The target was large ribosomal subunit protein uL14c: MIQPQSFLNVADNTGARKLMCIRVLNSSRKQTASLGDIILGVVKEAIPNMSVKKSEIVRAVIIRTSKSTRRAKHGGMSIRFDENAAVLINKEGLPRGTRIFGPVARELRDKHFLKILSLASEVV

The starting design was a 67-residue minibinder: GVHFPSRTPYGMIAGFAERLAELGPERVSDELAEAYAERINAGAAAARDNDEFYEFMEPLLEELLAQ

The site lay across several target strands, where hydrophobic I22, L40, V42 and I57 were accompanied by positively charged R23 and R59. Target loops added L25, N26, K54 and K91. All structures and outcomes here were computed rather than measured, with each change judged by how a structure prediction rated the interface.

At the start, binder helix 1 laid Y10, I13, A17 and L20 against the target, and the backbone of loop residue V28 hydrogen-bonded to target R23. On binder helix 2, D30, E34 and E38 formed salt bridges with target R23, R59 and K91, respectively, while A37, I40 and N41 gathered around target I57. Each round changed the best binder so far, the parent, and was compared with it.

Round 1 made G24N+D30E+A37Q, which was computed to be strongly unfavorable. In the parent, D30 had paired with target R23, touched target L25 and hydrogen-bonded to the backbone of target N26, while A37 rested on target L40 and I57. Loop residue G24 had only grazed the target. The variant could not be placed reliably. Longer side chains may have spoiled a close fit, but no single change could be blamed.

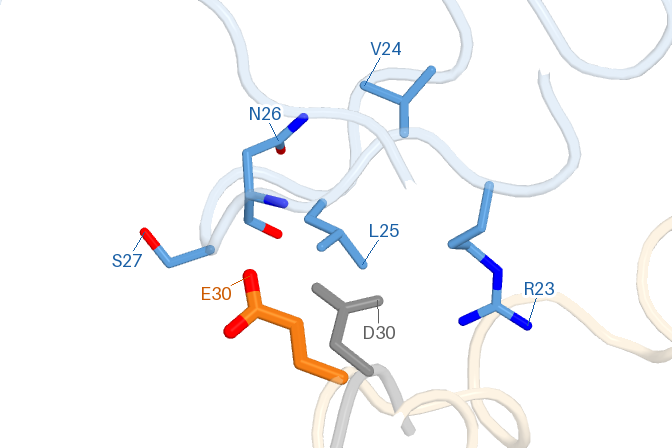
D30E overlaid on the parent's pose near target R23, L25 and N26, with the old side chain gray, the new one orange and target residues blue. Only one of the repeated predictions is pictured each time, with dashes for its possible hydrogen bonds; the discussion ignores those that don't recur across predictions.

Round 2 tried G24Y+P25W and underperformed badly in silico. Both binder loop residues had sat at the fringe of target R23, and the variant had no dependable binding pose. Glycine permits unusual backbone angles and proline restricts them, so replacing both with bulky aromatics may have distorted the loop leading into helix 2.

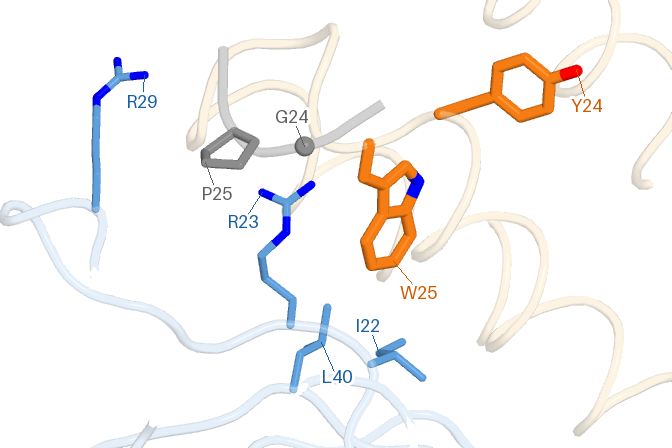
G24Y+P25W overlaid on the parent's pose near target I22, R23 and R29.

In round 3, E34M+A37R was computed to be highly unfavorable. Binder E34 had paired with target R59, and A37 had faced hydrophobic target L40 and I57. No trustworthy complex emerged, plausibly because the changes removed an acid and added a long, positive side chain near a target arginine.

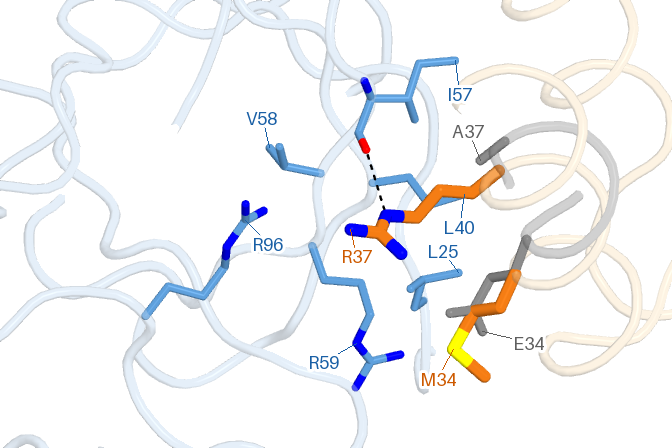
E34M+A37R with target L40, I57 and R59.

Round 4 introduced Y10F+A17L, which outperformed the parent in silico and was carried forward. On helix 1, A17 had reached only target I22, whereas leucine also reached target V42 and I57. The ring at binder position 10, now without its hydroxyl, moved from target V42 and K44 to target K54 and S55. Binder S29 gained a backbone hydrogen bond to target R23, although I13 and A37 lost some packing. Better coverage of the hydrophobic patch was a likely explanation, but neither change was tested alone.

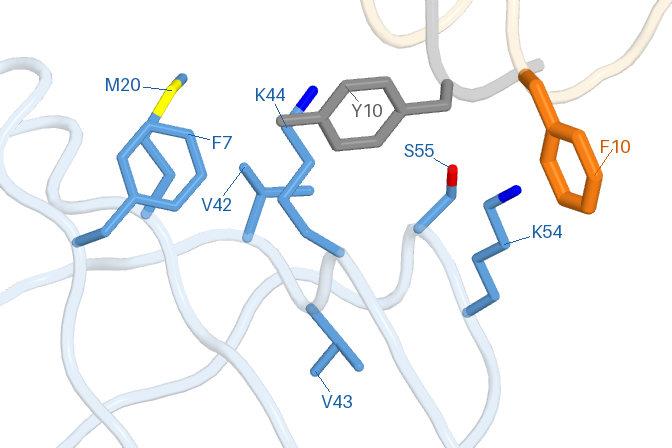
Y10F with target V42, K44, K54 and S55.

With L17M+D30I+I40V, round 5 underperformed by a wide margin in silico. Binder M17 no longer reached target V42, while V40 still touched target I57. I30 kept the contact with target L25 but gave up the salt bridge to target R23, and binder S29 lost its bond to that arginine too. Nonpolar contact apparently could not replace the charge pairing, though the other changes may have contributed.

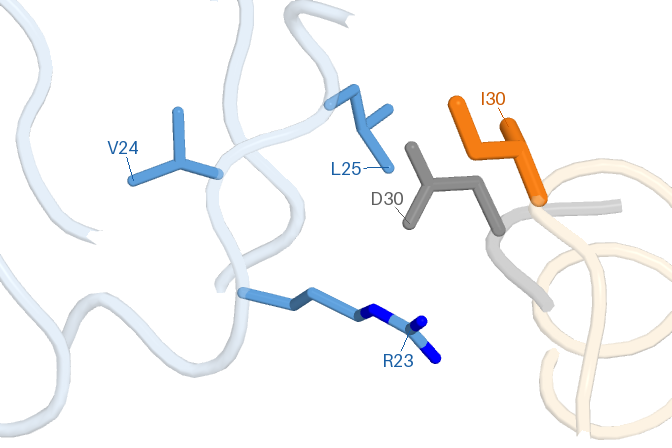
D30I with target R23, V24 and L25.

Round 6, L23K+L61V, was computed to be favorable and became the parent. Neither binder position, on helices 1 and 3 respectively, had held a steady target contact. Afterward K23 made a backbone hydrogen bond to target R23, while binder G24 and A33 lost their contacts with it, and V61 stayed off the interface. This exchange did not clearly explain the gain.

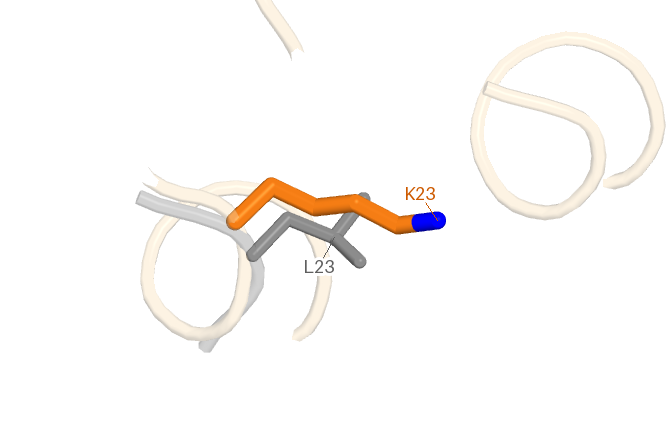
L23K, with no target residue near enough to be drawn.

Round 7 combined F10A+E26N+E34R and was computed to be very unfavorable. Alanine surrendered most of the packing of F10 against target K54 and S55. R34 put a positive charge beside target R59, where there had been a salt bridge, and the binder shifted position. A new hydrogen bond from loop residue N26 to target R29 did not rescue the design, which probably suffered from charge repulsion.

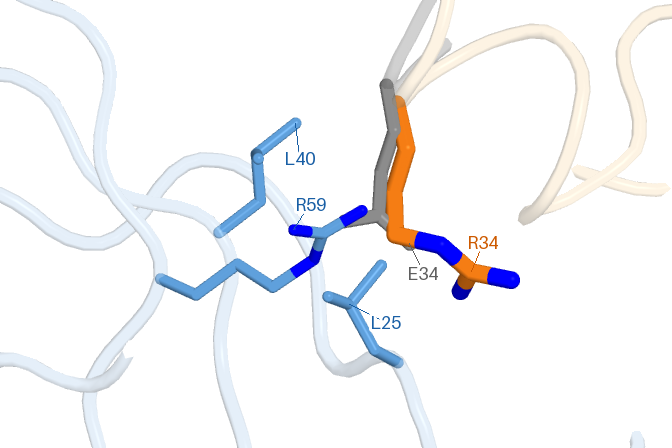
E34R with target L25, L40 and R59.

E34W+E38M+N41E, in round 8, greatly underperformed in silico. These helix 2 changes removed the acids facing target R59 and K91, along with the amide that bonded to the backbone of target I57. Unlike asparagine, a charged glutamate side chain cannot donate a hydrogen bond. The variant's placement was uncertain, perhaps because so much polar pairing went at once.

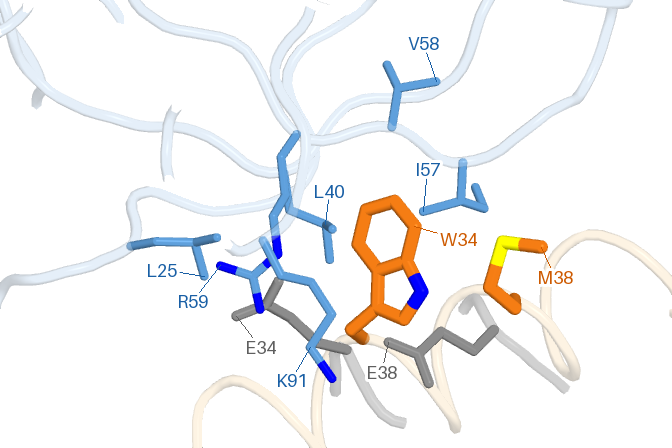
E34W+E38M with target L25, R59 and K91.

Round 9 tested L20W+D30F, a pair computed to be strongly unfavorable. W20 stayed peripheral, as leucine had been. F30 spread over target R23, V24, L25, I39 and L40, but could make neither the salt bridge nor the hydrogen bond of aspartate. Binder K23 also lost its bond to target R23. The broader contact seemed a poor trade for these specific polar interactions.

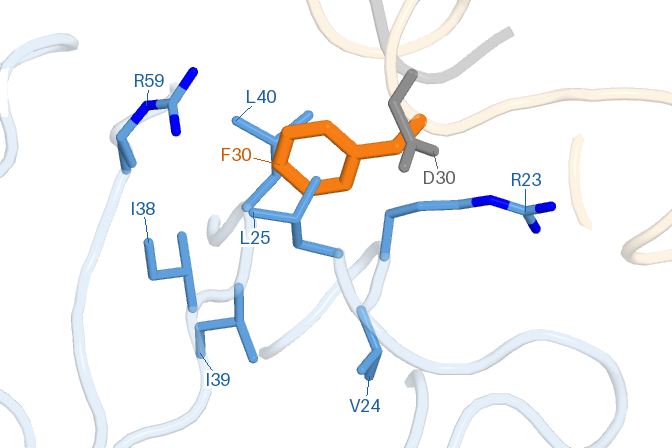
D30F with target R23, V24, L25, I39 and L40.

In round 10, F10Y+D30N+E34W underperformed severely in silico. Y10 kept the contacts of phenylalanine. N30 lay against target R23 and L25 and hydrogen-bonded to the target backbone at V24 instead of N26, while W34 leaned on target L40, V58 and R59. Both target arginines were thus still touched but had lost their acidic partners, the likeliest cost.

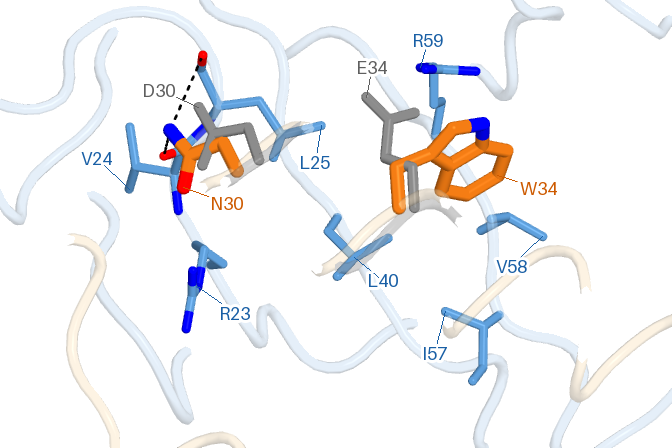
D30N+E34W with target R23, V24, L40 and R59.

Round 11 made F10Y+L17Y+A37I, and the result was computed to be highly unfavorable. Y10 lost target K54 and Y17 lost target V42, although I37 added contact with target L40. Binder K23 no longer bonded to target R23. Larger residues at 17 and 37 may have fitted the hydrophobic patch less well, but the contacts did not explain so large a decline.

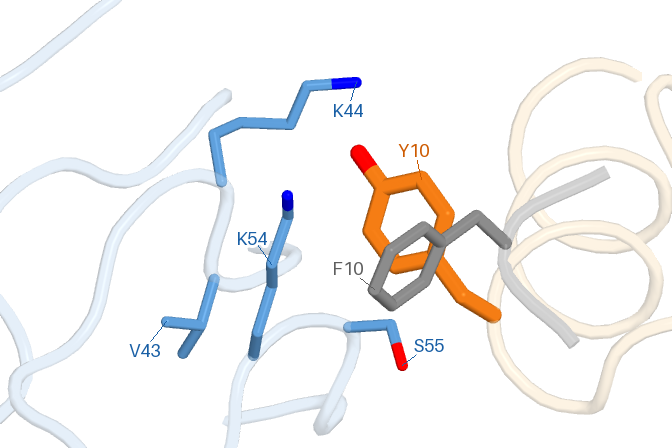
F10Y with target K44, K54 and S55.

The changes of round 12, D30Y+A33D, underperformed heavily in silico. Tyrosine removed the acid that had paired with target R23, and aspartate replaced an alanine that had skimmed target R23 and L40. No reliable pose was obtained. An acid one helical turn away apparently could not stand in for D30, at least beside a bulky tyrosine.

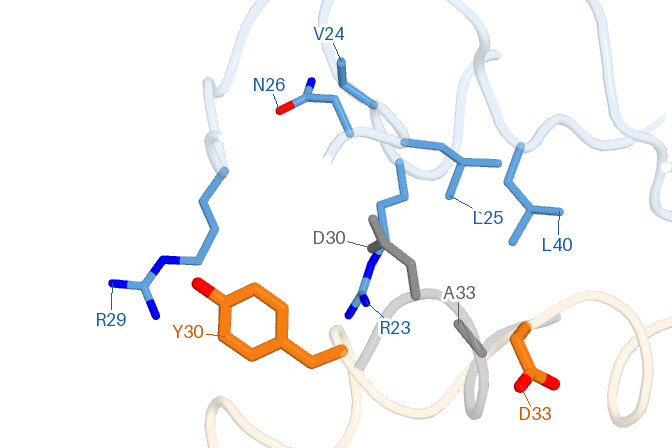
D30Y+A33D overlaid on the parent's pose near target R23, L25, N26 and L40.

Round 13 brought F10Q+P25T+E38D, which outperformed the parent in silico and replaced it. Q10 only brushed target K54 and S55, where phenylalanine had packed, and T25 remained marginal. The shorter D38 kept the salt bridge to target K91. Binder I13 regained target S55 and I57, and A33 settled against target R23, though binder K23 lost its hydrogen bond. The helices may have seated better, but the credit could not be divided among the changes.

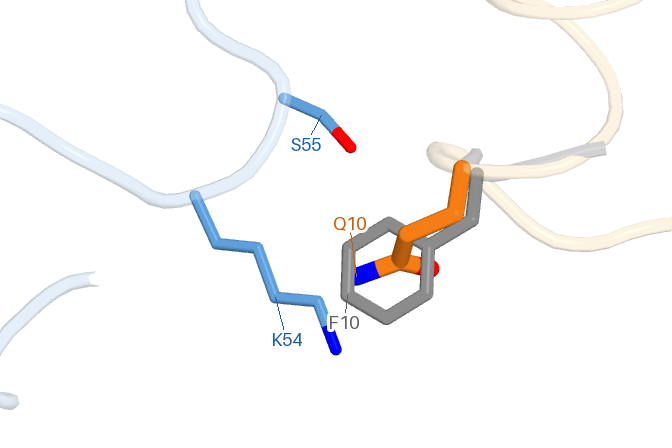
F10Q with target K54 and S55.

In round 14, I13M+N41S was computed to be very unfavorable. Binder I13 had rested on target S55 and I57, and N41 had bonded to the latter's backbone. The variant found no convincing placement. Serine may have been too short for that bond, and flexible methionine may have packed less snugly than branched isoleucine.

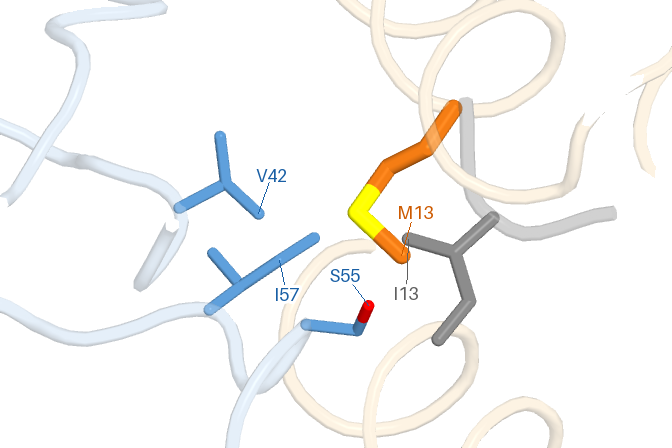
I13M with target V42, S55 and I57.

Round 15 tried L17Y+E34H+D38N and underperformed drastically in silico. In the parent, L17 had covered target I22 and V42, and the acids had paired with target R59 and K91. The new pose was too uncertain to read, but the result echoed earlier rounds that put tyrosine at 17 or removed the charge at 34.

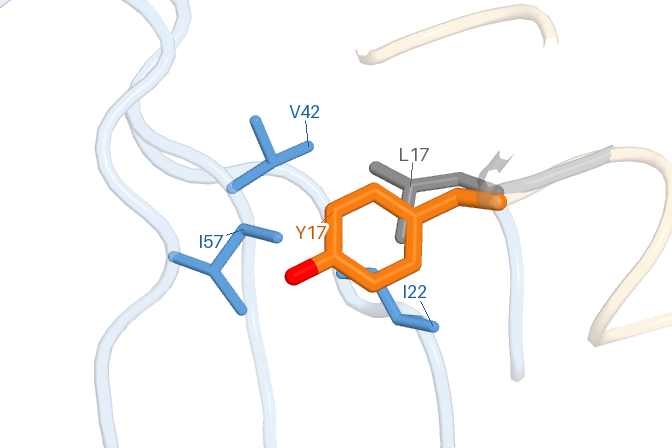
L17Y overlaid on the parent's pose near target I22, V42 and I57.

Round 16, L17T+D30N+E34D, was computed to be unfavorable, though less so than the earlier setbacks. T17 touched target I22, V42 and I57, and D34 preserved the salt bridge to target R59. N30 traded its salt bridge with target R23 for a hydrogen bond and lost the bond to target N26. Keeping polar partners for both arginines may have limited the damage.

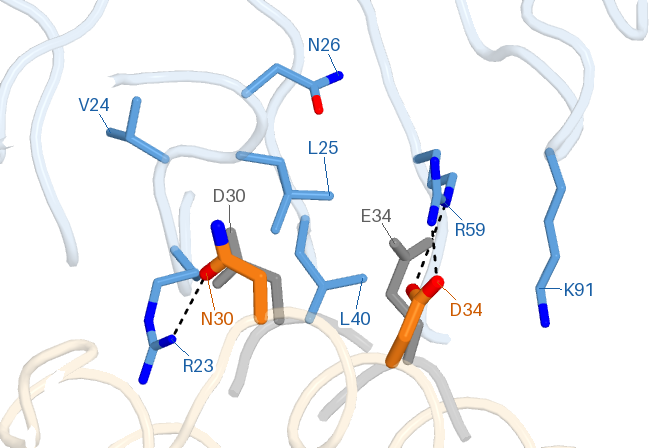
D30N+E34D with target R23, L25, N26 and R59.

The best design overall came from round 13. It carried Y10Q+A17L+L23K+P25T+E38D+L61V relative to the start, which it far outperformed in silico, and its interface was predicted with confidence.

Its sequence was: GVHFPSRTPQGMIAGFLERLAEKGTERVSDELAEAYADRINAGAAAARDNDEFYEFMEPLVEELLAQ

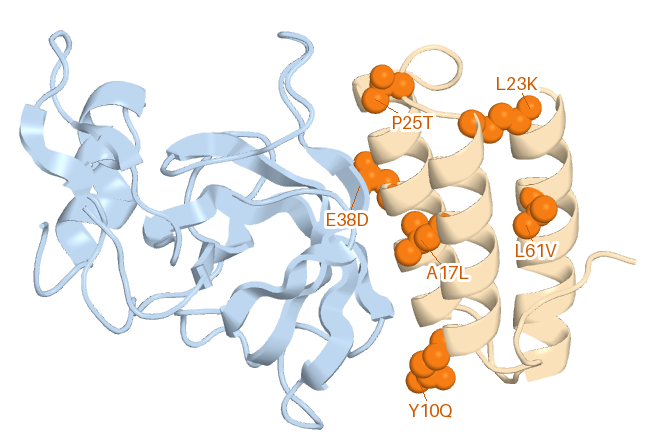
The final complex, with the target pale blue, the binder pale orange and side chains that differ from the start as orange spheres.

For this target, the predictions favored a row of acids on binder helix 2: D30 facing target R23 and the N26 backbone, E34 facing target R59, and an acid at 38 facing target K91. Every variant that altered D30 or E34 underperformed, even when the charge was kept, though always alongside other changes. Position 38 accommodated either aspartate or glutamate.

They also favored aliphatic side chains over the hydrophobic strands, with binder L17 on target I22 and V42, and binder I13, A37 and I40 around target I57. Hydrogen bonds from binder N41 to the target I57 backbone, and from the binder V28 backbone to target R23, completed the interface, along with small A33 against that arginine. Binder position 10 did not need an aromatic ring. The predictions argued against hydrophobic or positive replacements for the acids, extra bulk at 37, tyrosine at 17, and large aromatics in the binder loop at 24 and 25.